# Designing a minibinder against a gammaproteobacterial transcription elongation factor

The target is a transcription elongation factor from Gammaproteobacteria.

Target sequence: MDKSLLHKKIIAALEHLHQGAADAAKRAHESATDEENEAENKYDTLGLEAAYLAHGQSQRVAQCEADLLAFKKLPVIDFTDQLAASPGALITLVDEQGIEQNLFLGPVAGGLKLTFMARELMLITVMAPLGKALCGCRAGDEVEIRVAGQNKHYQIIDLC

Starting binder: QNYKGWTRQQFEALYDQKTVRAIELIIQAKKSSSEEESERALTEIRSLLHEIQILTELMEGLF

Every structure and binding effect below is computed, not measured.

## The two ends of helix 1

The first mutant carries T7N, in the binder loop just before helix 1, where threonine rests against target K113. Compared with the template (the best design so far, here the starting binder), it gives equivalent predicted binding and is not kept. Asparagine makes the same contact, so either small polar residue seems to serve.

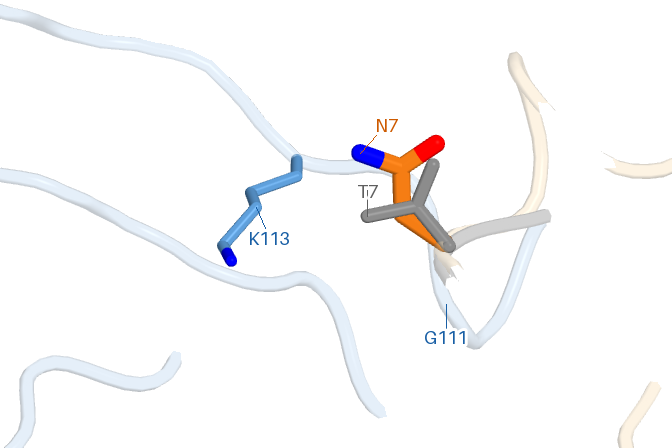
T7N beside target G111 and K113, with the old side chain in gray, the new one in orange and target residues in blue. Only one of the repeated predictions is pictured each time, with dashes for its possible hydrogen bonds; the text follows the consensus of the predictions, so the two can differ.

At the other end of helix 1, K31H replaces a lysine that forms a salt bridge with target E38. The predicted effect is neutral, and K31 stays. Histidine only grazes target E35 and N37, suggesting that the bridge is worth little.

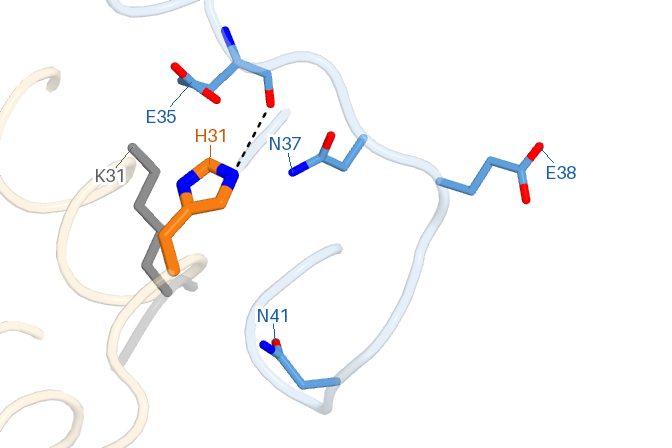
K31H with target E35, N37, E38 and N41.

Q9K and I27F come together in helix 1. Binder Q9 lies against target L17, L112 and K113 and hydrogen-bonds to the K113 backbone, while binder I27 touches target S31 and E35. The modelled consequence is a loss of binding, so both are dropped. No reliable pose emerges, leaving no contacts to show which mutation is responsible.

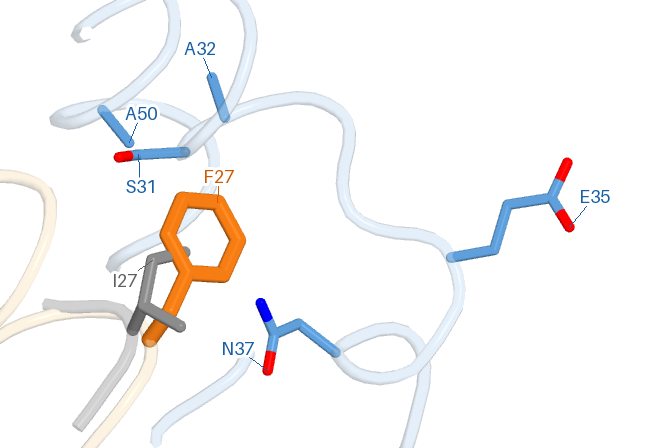
I27F with target S31, A32, E35, N37 and A50.

I26R changes a helix 1 isoleucine nestled among target L46, E49 and A50. The computed verdict is greatly reduced binding, and I26 stays. The binder cannot be placed with confidence. A long, charged side chain probably fits this largely nonpolar patch poorly, despite the nearby glutamate.

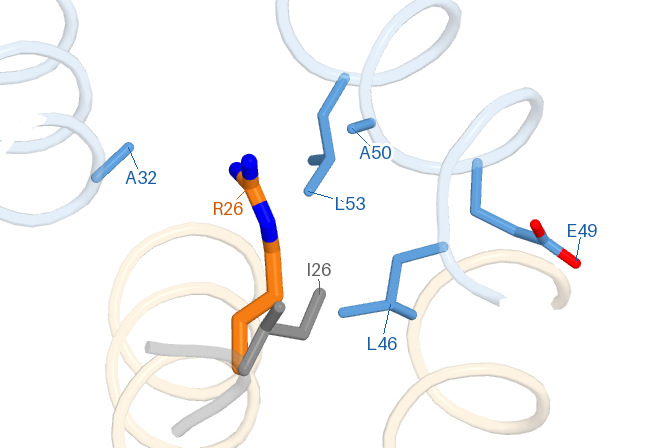
I26R among target L46, E49, A50 and L53.

## Around target Y43 and L46

K30M, late in helix 1, replaces a lysine that pairs with target E35 and D44, leans on Y43 and hydrogen-bonds through its backbone to N41. Predicted binding matches that of the template, which is retained. Methionine settles against target Y43, L46 and G47, so nonpolar contact may make up for the missing salt bridges.

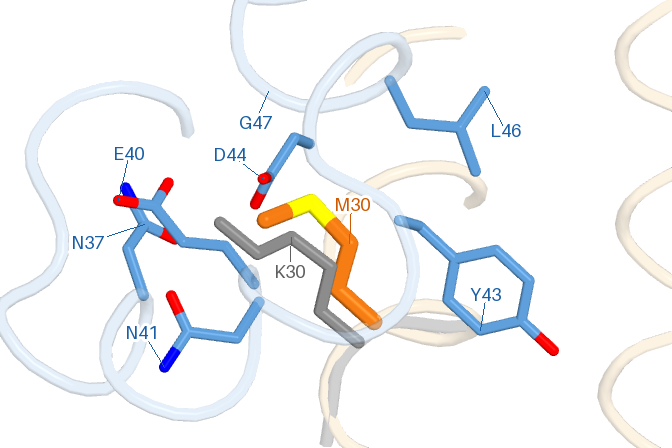
K30M near target N41, Y43, D44, L46 and G47.

K30I replaces the same lysine, together with L49Y in helix 2, where leucine touches target L53. The expected effect is neutral, and neither is carried forward. Binder I30 meets target N41, Y43 and L46, and binder Y49 hydrogen-bonds to target E49. The salt bridges from binder K31 and E35 also vanish, another hint that charge pairs at this end are replaceable.

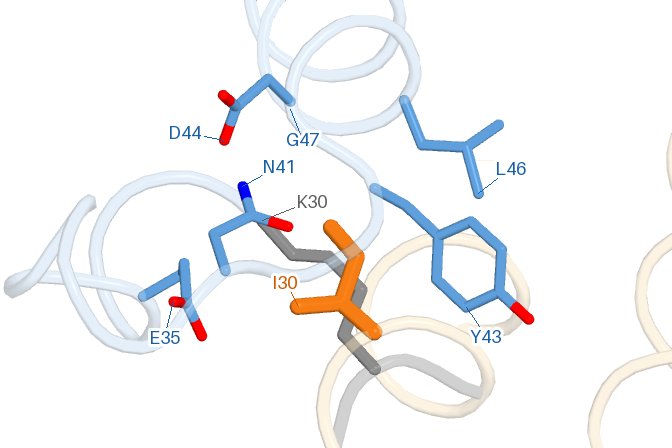
K30I near target E35, N41, Y43, D44 and L46.

The next mutant combines R8S and E39M. Binder R8, at the start of helix 1, hydrogen-bonds to the backbone of target G110 and G111, and binder E39, in helix 2, bonds to target Y43. The pair brings a predicted loss and is discarded. Serine bonds to the backbone of target G111 and L112 but not G110, and methionine hardly reaches Y43. Either lost interaction could account for the drop.

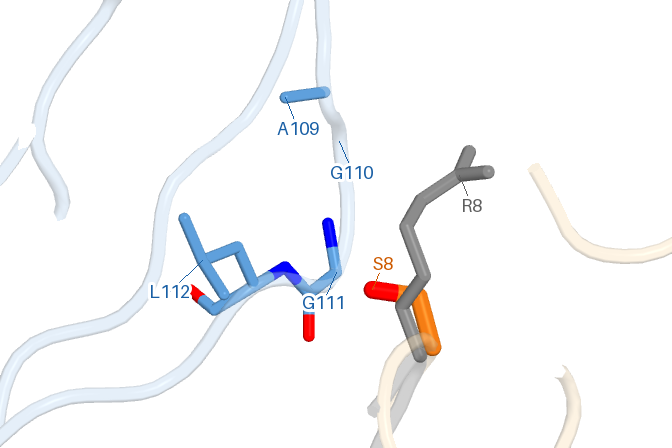
R8S beside target A109, G110, G111 and L112.

L42Y enlarges a helix 2 leucine that sits against target Y43 and L46. The verdict is unchanged predicted binding, so L42 remains. Tyrosine keeps both partners, and binder E39 gains a salt bridge with target K42. There appears to be room for a ring but no reward for one.

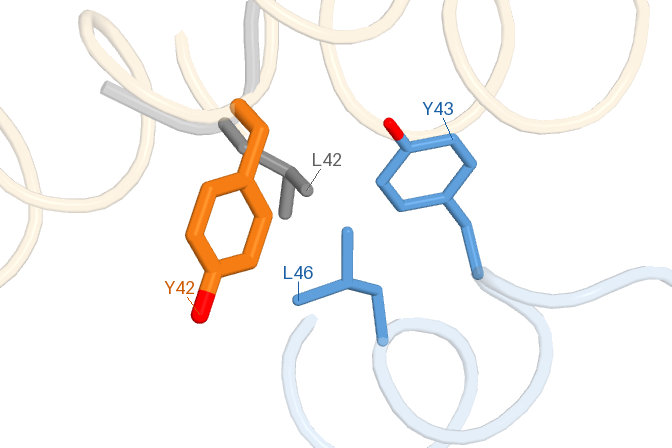
L42Y with target Y43 and L46.

## Helix 1 along target L17, L53 and R60

Q9Y replaces the glutamine that contacts target L17, L112 and K113 and bonds to the K113 backbone. It produces looser modelled binding than the template and is set aside. Tyrosine still touches L17 and L112 but loses K113, and binder F63 leaves target G111. The ring apparently cannot stand in for the amide's hydrogen bond.

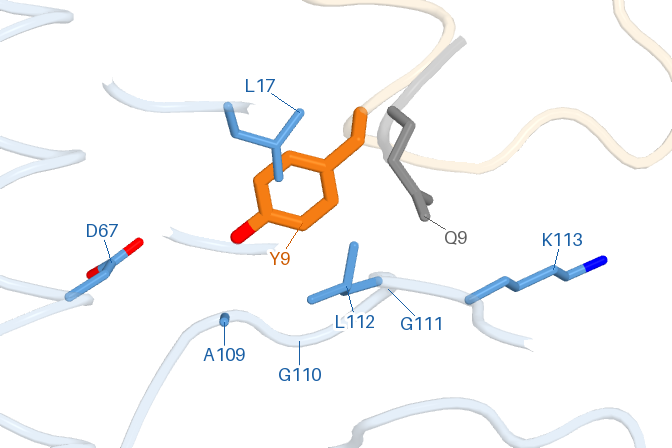
Q9Y with target L17, G111, L112 and K113.

D16N removes a charge midway along helix 1, where aspartate touches target A24, hydrogen-bonds to Q57 and forms a salt bridge with R60. The predicted effect is strongly positive, and this mutant becomes the template.

Asparagine keeps target A24 and Q57 and trades the salt bridge for a hydrogen bond to the backbone of target G20. Binder R8 and E12 now reach target L17 too. An amide can donate a hydrogen bond to a backbone carbonyl, which a charged carboxylate cannot, and in this sequence that may seat the helix better.

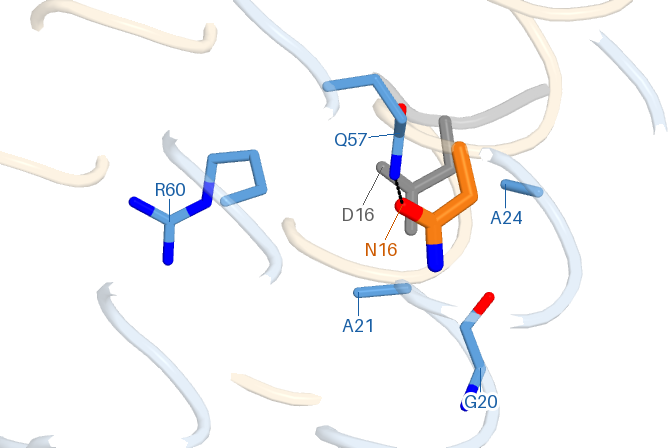
D16N among target G20, A21, A24, Q57 and R60.

A22I and K30N both alter helix 1. Binder A22 only brushes target L53, while K30 now pairs with target E35 and lies on Y43 and D44. The computed consequence is a loss, and the template stands. Isoleucine makes fuller contact with L53 and asparagine bonds to target N41 and the K42 backbone, but binder I26 loses target E49 and binder I27 loses target E35. Bulk at 22 may shift the helix, or a short polar residue at 30 may cover too little surface.

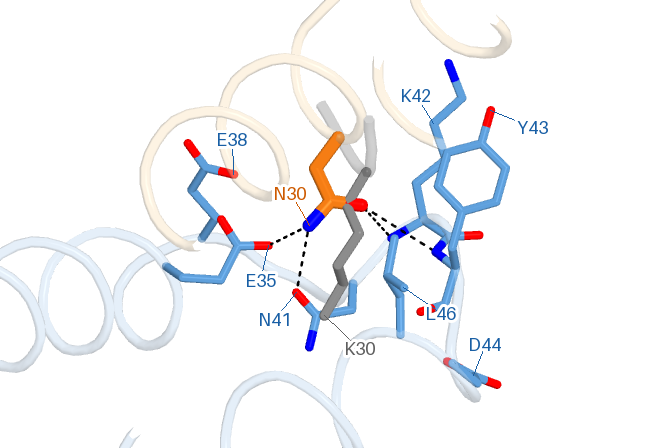
K30N with target E35, N41, K42, Y43 and D44.

A22V changes that alanine again, alongside E12T, which replaces a helix 1 glutamate touching target L17 and paired with R60. The verdict is reduced predicted binding, and neither is kept. Threonine holds on to L17 but loses the salt bridge. Valine meets target L53 as binder T19 loses it. The missing bridge is a plausible cause, but so is crowding at 22, which both of these pairs enlarge.

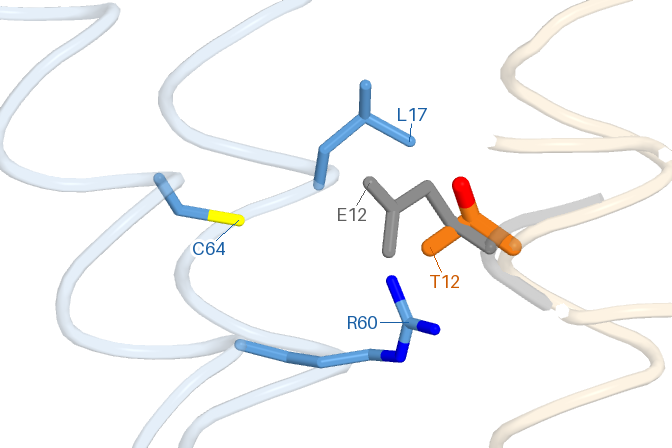
E12T with target L17, R60 and C64.

## The target's strands and neighbouring loops

I52L and F63Q alter a helix 2 isoleucine resting on target L53 and the binder's C-terminal phenylalanine, which rests on target I124. Together they produce tighter predicted binding, and both enter the template. Leucine scarcely touches L53, while binder Q63 hydrogen-bonds through its backbone to target T125 and lies against A128. Binder T19 also gains a bond to target Q57. A better-anchored tail is a reasonable explanation, although neither mutation is tested alone.

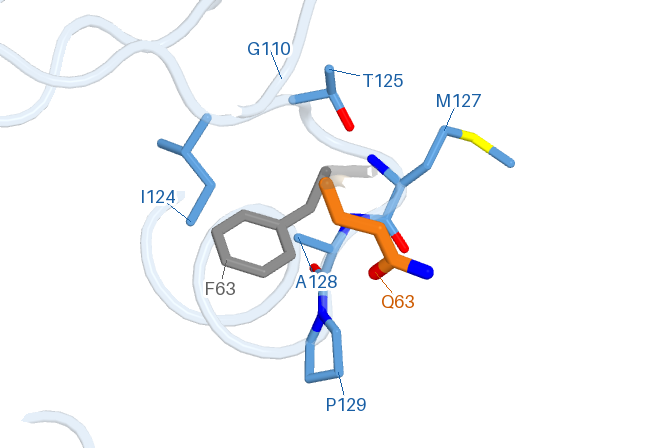
F63Q near target I124, T125, M127 and A128.

R8M replaces an arginine that now lies across target L17, A109 and G111 and bonds to the G110 and G111 backbone, close to the like charge of target R60. The modelled effect is negative, so R8 stays. Methionine retains only the G111 interactions, and binder Q63 loses part of its hold on T125 and its contact with A128. Any relief from repulsion seems outweighed by the lost contacts.

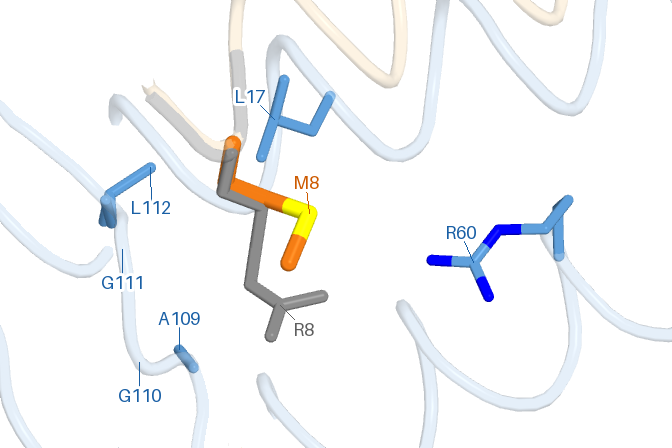
R8M with target L17, R60, A109, G110 and G111.

Q9V shortens the neighbouring glutamine, still in contact with target L17, L112 and K113. The expected consequence is a loss of binding, and Q9 is retained. Valine reaches only L17, and binder R8 gives up its packing against target A109 and G111 and its bond to G110. As with tyrosine, the K113 backbone bond is gone, which suggests that both glutamine's reach and its amide matter.

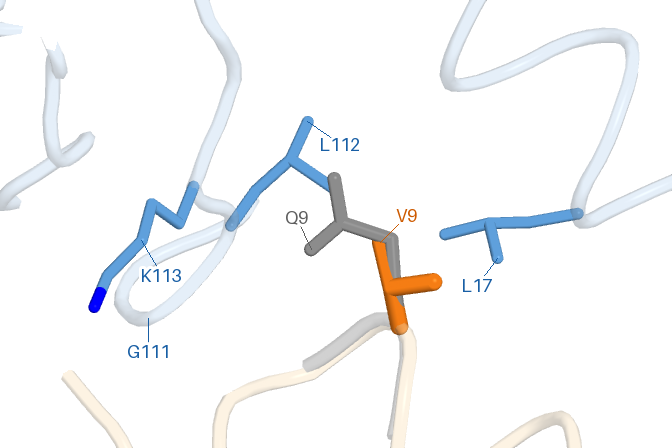
Q9V with target L17, G111, L112 and K113.

## The target's helical face, from Y52 to L17

I23A trims a helix 1 isoleucine touching target R27, A28 and S31, and Q53D changes a helix 2 glutamine hydrogen-bonded to target Y52. The computed verdict is improved binding, and both join the template.

Alanine touches only R27, while aspartate keeps the bond to Y52 and also presses against it. Binder T19 gains target A24, binder V20 regains target R27, and binder E24 forms a salt bridge with that arginine. The smaller residue may let helix 1 settle closer, though D53 could equally supply the gain.

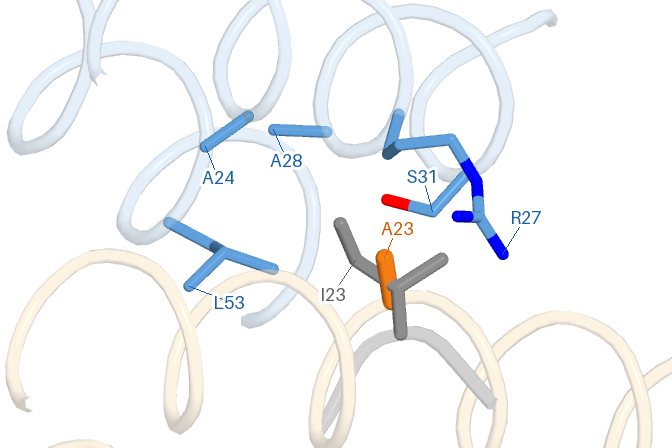
I23A among target A24, R27, A28, S31 and L53.

R8L is paired with N16D. The arginine spans target L17 and A109 to G111, and the asparagine contacts target G20, A24 and Q57. Predicted binding is about equal to that of the template, which is kept.

Leucine loses the G110 bond but, unlike methionine, preserves contact with target L17 and A109, and it adds L112. Aspartate keeps A24 and Q57 and bonds to the backbone of target A21 instead of G20. Given the large predicted gain from D16N, either leucine offsets the reversal or asparagine matters less in this background. The contacts do not settle which.

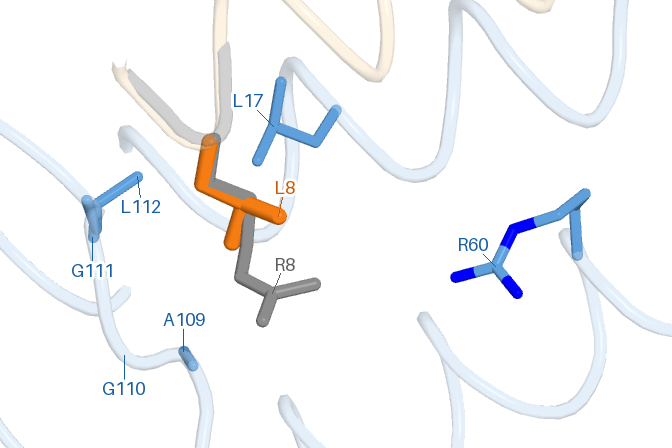
R8L with target L17, R60, A109, G111 and L112.

## What the target wants across the interface

The best design carries D16N, I23A, I52L, Q53D and F63Q, and is predicted to bind far better than the starting binder.

Its sequence: QNYKGWTRQQFEALYNQKTVRAAELIIQAKKSSSEEESERALTEIRSLLHELDILTELMEGLQ

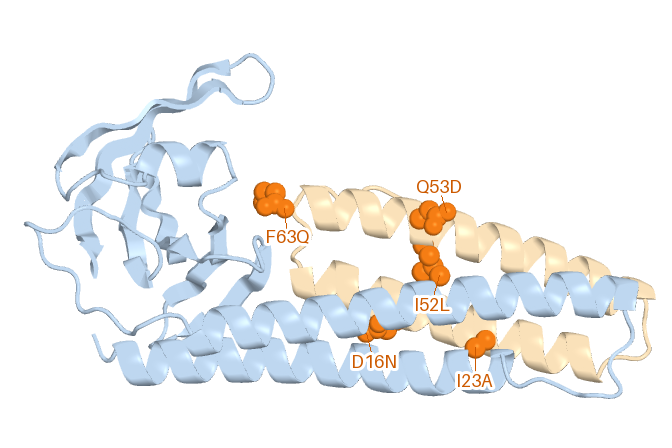
The whole final complex, with the target in pale blue, the binder in pale orange and side chains that differ from the start as orange spheres.

The predictions favor an interface carried mainly by binder helix 1, with amides placed to bond to the target's backbone. Glutamine is preferred at 9, and asparagine at 16 is the only gain traced to a single mutation, although its advantage may depend on its neighbours. Binder position 8 seems to need a side chain that covers target L17 and A109, as arginine does and leucine may. Position 26 favors nonpolar isoleucine.

Paired mutations give less certain support to glutamate at binder position 12 opposite target R60, alanines at 22 and 23, aspartate at 53 against target Y52, and leucine at 52 together with glutamine at 63, whose backbone meets target T125. Binder positions 7, 31 and 42 tolerate the mutations tried, and 30 accepts a nonpolar residue.

The predictions argue most strongly against arginine at binder position 26, and also against tyrosine or valine at 9 and methionine at 8. Extra bulk at 22 and short polar residues at 8, 12 or 30 are suspect too, though each appears only alongside another mutation.